Client: The surface my antibody Fv covers is a helix and two nearby loops of holo-[acyl-carrier-protein] synthase from Salmonella enteritidis PT4. Numbering runs sequentially along each chain.

Target: MAILGLGTDIVEIARIEAVISRSGERLARRVLSDNEWAIWETHQQPVRFLAKRFAVKEAAAKAFGTGIRNGLAFNQFEVFNDELGKPRLRLWGEALTLAEKLGVAHMHVTLADERHYACATVILES

Starting design: VH: EVQLVQSGAEVKKPGESLKISCKGSGYIFTSYWIAWVRQMPGKGLEWMGMIDSKAGDTRYSPSFQGQVTISADKSITTAYLQWSSLKASDTAMYYCARVNEENHSILDYWGQGTLVTVSS VL: DIVMTQTPLSSPVTLGQPASISCRSSQSLQTSEKINFLSWLQQRPGQPPRLLIYKASDRFSGVPDRFSGSGAGTDFTLKISRVEAEDVGVYYCMQSLQLTYTFGGGTKVEIK

Here is the predicted structure of the unmutated complex.
């Protein structure tokens, strides 16, 4: 029962909007898991949705200490809400393998957003 | 455990204002939108609109745009449906429902309904 | 708006026998990820609607397994394998693919 990692990230929502304006769906396709993409396709606030996901996944990468490289990809860090609306994190592929290797038993996620920014914190625990 | 509790039945005259409420409990209110649905006597269901309970952003059916106001107060986990001037044709049952955008915008939990009767 | 058409308008059934309700949309409710944005709601007499089925075929929590949904694209079916007295009411299909969200006209299930 030890903290194995802690990460936080702040994302400017206008920056995400600008990327989407320039490159369409390319960022979303790279960042989102298949399950998240299925939600994003029809989401009423797609820029904000993507910004929040991006913040959580950057925070997670910082918590692992590796960044998004060496076989890790953002779409391996899936964010979902439980039935009560609490954000949770599910890992796939190389991200899951890394978490198992490091002995991660629990992942804690929090997310806040304002008009201009989204902020997320991730804690990895044994 | 997830509950949406609506304000009680209303009897009004044409031209009067009205604000009815929908209080959510047992879940994180700001993680969901709240939709309003009308059911006229003996008729089916009509989606009126919805509100992002956190940011206050709204979406309205074209049939209801400008006819009602949807609002929310996240500090008391409550959404509202409001008329500035009621008409007899507003006589109906009004439901609120939780919109689960994380699950394809389904209306997963419903309030008990508020009967609004508008008559001279 | 996506028009949702239900048949039949009324379905009188013998207790313990199956019932089948059809819903057709004016355009496909299926996304690129093969998800159908179609829900089925039940409204018992004097009660609010409740969710039965979402994504065309997934049962919501607490819904008995005698309720099943099928179909894709524009044609969908709700089946009740053995109708019980508590199943009396009006059933609605609903699309949530795009605003304005729309409902079918309803199908009344009653015991004959």

Consultant: Every structure and binding effect I describe is predicted by computation, not measured.

Client: What happens with heavy tyrosine 32 to phenylalanine?

Consultant: It is predicted to be advantageous and is kept. This CDR-H1 ring still lies against target Leu84 and Gly85 but loses its hydrogen bonds to the backbone of Glu83 and Gly85. Perhaps those bonds do not repay the cost of burying a hydroxyl.

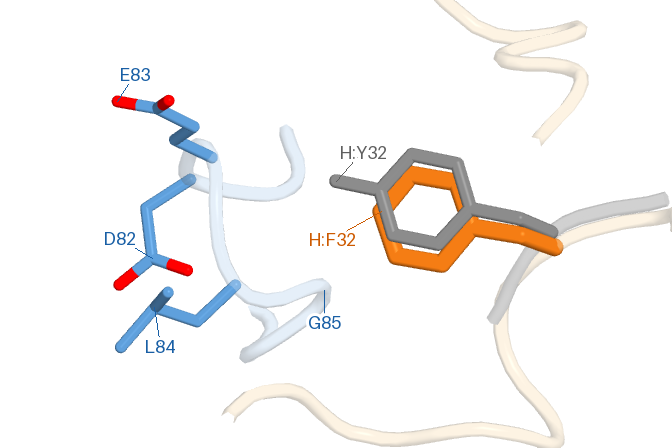
Heavy tyrosine 32 to phenylalanine near target Glu83, Leu84 and Gly85, with the old side chain gray, the new orange and the target blue. Only one of the repeated predictions is pictured each time, with dashes for its possible hydrogen bonds; the text goes by what most predictions agree on, which may be fewer bonds.

Client: And heavy aspartate 52 to tyrosine, heavy alanine 55 to aspartate and light phenylalanine 37 to leucine?

Consultant: A predicted gain, so all three carry forward. In CDR-H2, heavy Tyr52 rests against target Gln45 while heavy Asp55 takes over the hydrogen bond to it. Light Leu37 largely withdraws from target Thr42. No single substitution can take the credit.

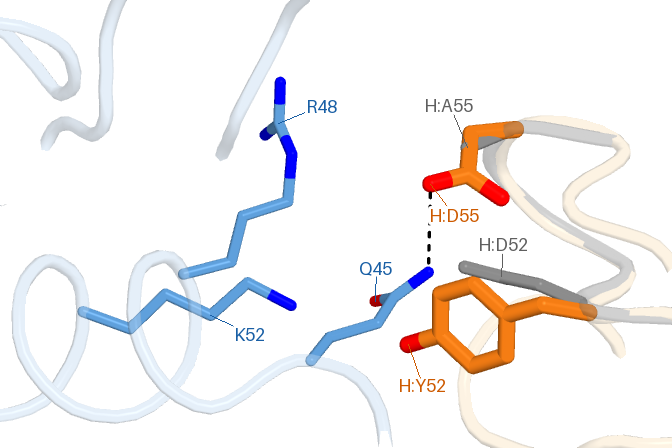
Heavy aspartate 52 to tyrosine and alanine 55 to aspartate near target Gln45.

Client: What about heavy serine 31 to leucine, heavy glutamate 101 to histidine and light leucine 97 to glutamine?

Consultant: This variant scores far below the best design so far. Hydrogen bonds from heavy 31 to target Gly85 and heavy 101 to target His43 disappear, as does the backbone pairing of heavy Ile28 with target Leu84. Light 97 stays peripheral. A disturbed CDR-H1 is one plausible cause.

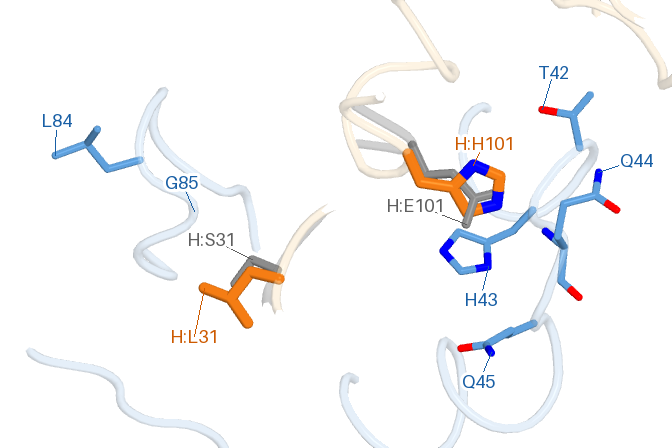
Heavy glutamate 101 to histidine and serine 31 to leucine near target His43, Gln44 and Gly85.

Client: Suppose we change only heavy tyrosine 52 to aspartate?

Consultant: That gives a slight predicted loss, so tyrosine stays. A hydrogen bond replaces the ring's packing against target Gln45, which may already have enough polar partners.

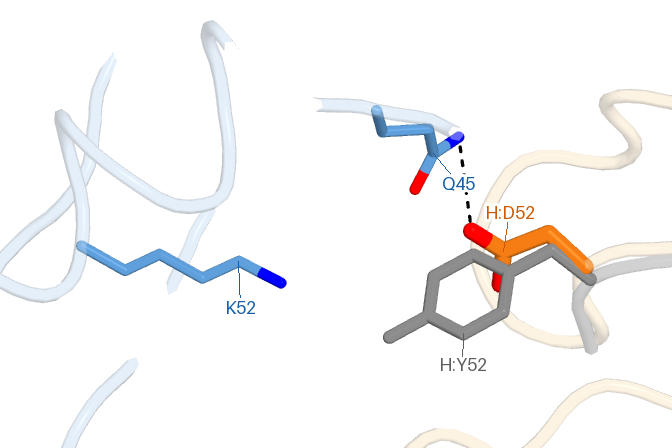
Heavy tyrosine 52 to aspartate near target Gln45 and Lys52.

Client: How does light glutamate 33 to serine fare?

Consultant: The predicted effect is slightly positive, making this the best design so far. The glutamate in CDR-L1 sits near target Glu41, a like charge. Serine hydrogen-bonds to that residue instead, and light Thr31 joins in. Relief of repulsion probably helps.

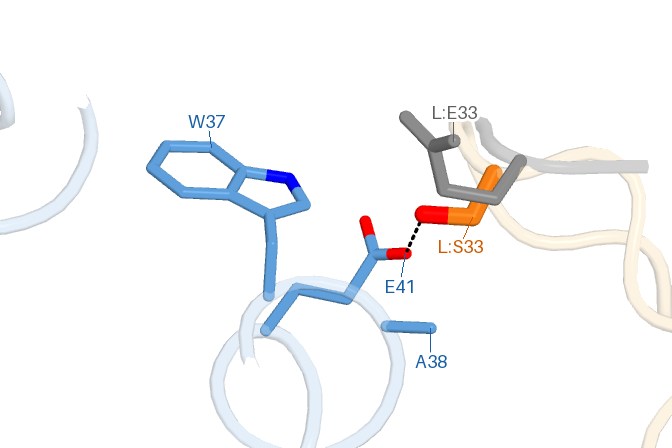
Light glutamate 33 to serine near target Trp37, Ala38 and Glu41.

Client: And heavy methionine 50 to histidine, heavy arginine 98 to tyrosine and light threonine 31 to lysine?

Consultant: Together they are predicted to be severely damaging. Heavy His50 and light Lys31 gain hydrogen bonds to target Gln44 and Thr42, respectively. However, heavy 98 releases the backbone of target Glu83, light 31 loses its bond to target Glu41, and heavy Ile28 unpairs from target Leu84. Those losses may outweigh the new bonds.

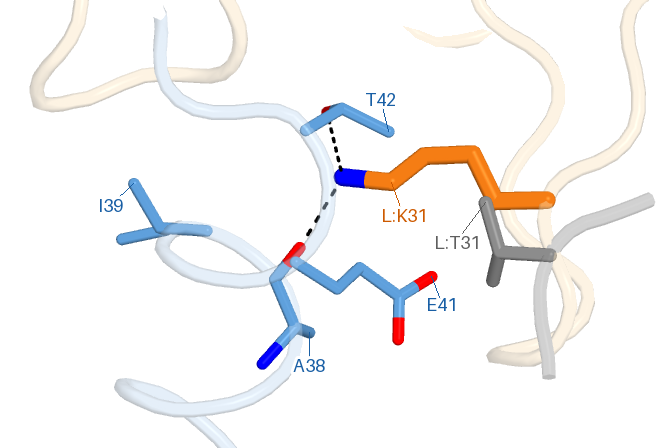
Light threonine 31 to lysine near target Ala38, Glu41 and Thr42.

Client: What does light serine 32 to histidine do?

Consultant: It is predicted to be tolerated, without benefit, so serine stays. Histidine leans on target Trp37 and bonds to target Glu41 through its backbone, apparently an even trade for serine's bond.

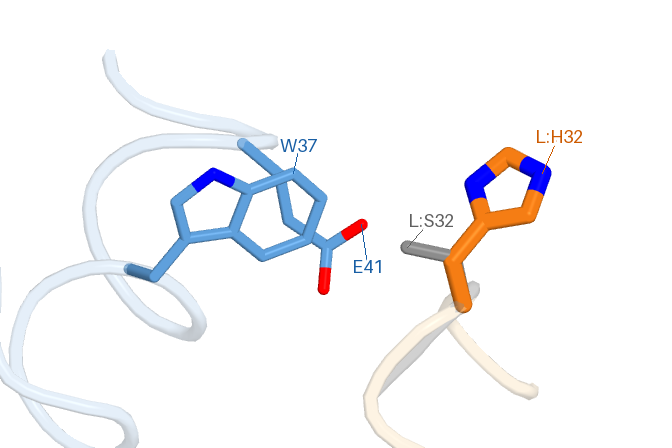
Light serine 32 to histidine near target Trp37 and Glu41.

Client: And light leucine 99 to threonine?

Consultant: It scores about level and is not kept. The shorter side chain only grazes target Gln44, but heavy Met50 and Arg59 now pack there and may compensate.

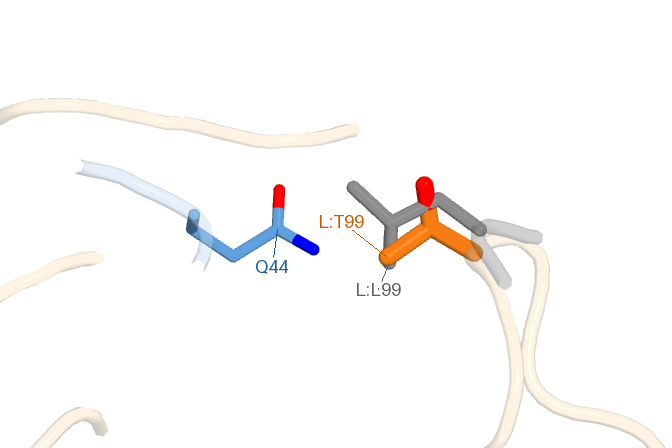
Light leucine 99 to threonine near target Gln44.

Client: What about heavy tyrosine 52 to aspartate, heavy aspartate 55 to asparagine and light serine 32 to lysine?

Consultant: The predicted effect is neutral, and none carries forward. Heavy Asp52 hydrogen-bonds to target Gln45 as heavy 55 lets go, possibly standing in for it. Light 32 loses its bond to target Glu41 at no evident net cost.

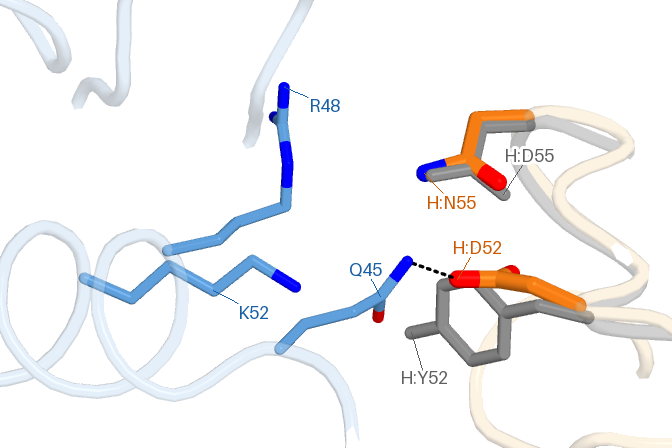
Heavy tyrosine 52 to aspartate and aspartate 55 to asparagine near target Gln45 and Arg48.

Client: And heavy tryptophan 33 to histidine, light serine 33 to tyrosine and light tyrosine 101 to serine?

Consultant: That variant brings a large predicted loss. Heavy Trp33 spans target Gln44 and Gln45, whereas histidine scarcely reaches the latter. Light Tyr33 lies along the helix but forfeits the bonds to target Glu41, and light 101 loses a faint contact with target Gln44. Any of these could contribute.

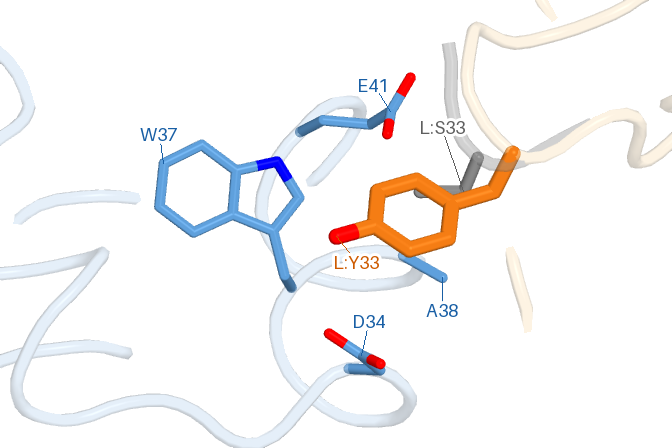
Light serine 33 to tyrosine near target Asp34, Trp37, Ala38 and Glu41.

Client: How about heavy tyrosine 52 to asparagine, heavy aspartate 55 to asparagine and light phenylalanine 60 to alanine?

Consultant: It scores below the best design so far. The hydrogen bond to target Gln45 again moves from heavy 55 to heavy 52, and light 60 loses a marginal contact with target Glu83. A similar CDR-H2 shift appears in the neutral variant above, so the contacts do not settle the cause.

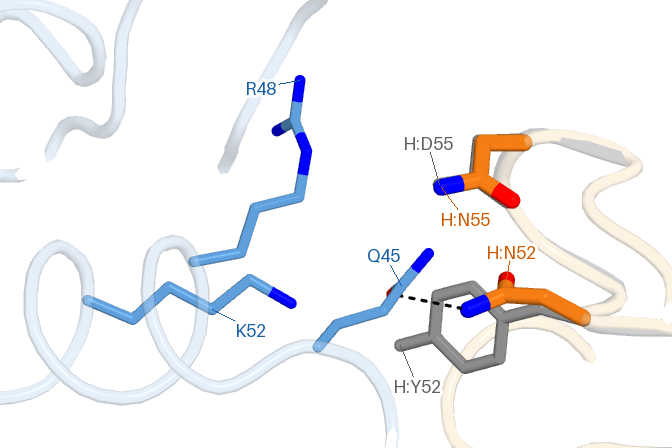
Heavy tyrosine 52 and aspartate 55, each to asparagine, near target Gln45 and Arg48.

Client: What follows from heavy tyrosine 109 to arginine?

Consultant: Little predicted change, so tyrosine stays. The hydrogen bond to target Glu83 goes, and arginine forms no salt bridge there despite its complementary charge.

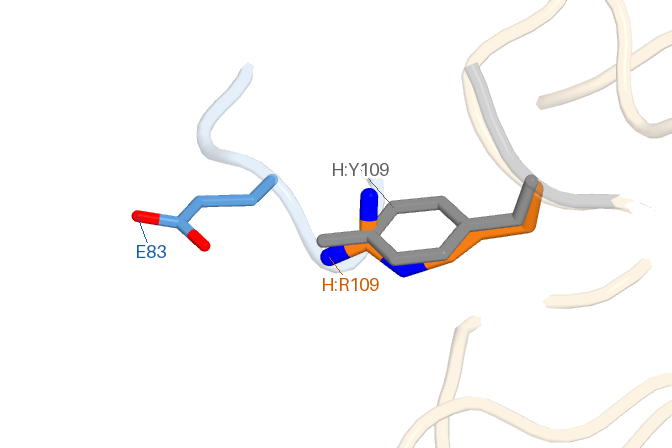
Heavy tyrosine 109 to arginine near target Glu83.

Client: And heavy tyrosine 52 to aspartate alone, now with light Ser33 present?

Consultant: Here it is predicted to be tolerated, though it is not adopted. Packing against target Gln45 again gives way to a hydrogen bond, and the two comparisons suggest that tyrosine's edge is small at most.

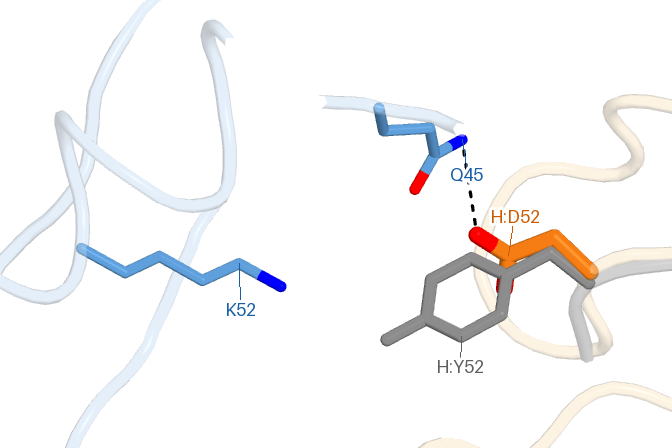
Heavy tyrosine 52 to aspartate beside target Gln45 and Lys52.

Client: What about heavy glutamate 101 to alanine?

Consultant: It scores about the same, and glutamate stays. Alanine still touches target His43 but loses the hydrogen bonds to it and to target Gln44. Neighboring heavy Glu102 picks up a bond to that histidine, which may compensate.

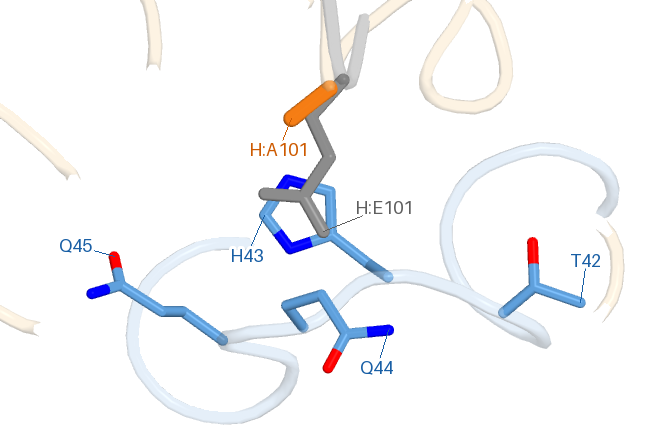
Heavy glutamate 101 to alanine near target His43 and Gln44.

Client: Which design is best overall?

Consultant: The one with heavy Phe32, Tyr52 and Asp55 and light Ser33 and Leu37. It scores far above the start, and its interface is confidently predicted.

Final design: VH: EVQLVQSGAEVKKPGESLKISCKGSGYIFTSFWIAWVRQMPGKGLEWMGMIYSKDGDTRYSPSFQGQVTISADKSITTAYLQWSSLKASDTAMYYCARVNEENHSILDYWGQGTLVTVSS VL: DIVMTQTPLSSPVTLGQPASISCRSSQSLQTSSKINLLSWLQQRPGQPPRLLIYKASDRFSGVPDRFSGSGAGTDFTLKISRVEAEDVGVYYCMQSLQLTYTFGGGTKVEIK

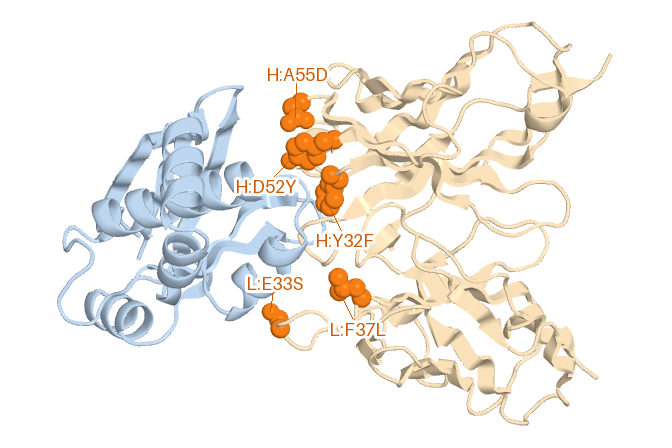
The final complex, with the target pale blue, the binder pale orange and side chains that differ from the start as orange spheres.

Client: So what does this target want from a binder?

Consultant: At the target loop from Glu83 to Gly85, the predictions favor phenylalanine over tyrosine at heavy 32, alongside backbone hydrogen bonds from heavy Ile28, Ser31 and Arg98. Around target Gln44 and Gln45, they favor a broad ring at heavy Trp33 and polar partners such as heavy Asp55, Asp57 and Arg59. Near target Glu41, they modestly prefer small, neutral serine to an acid at light 33.

Heavy 52, 101 and 109 and light 32 and 99 have some latitude. Avoid combinations that unpair heavy Ile28, replace heavy Arg98 or shrink heavy Trp33, though these warnings rest on grouped substitutions and do not isolate any one residue.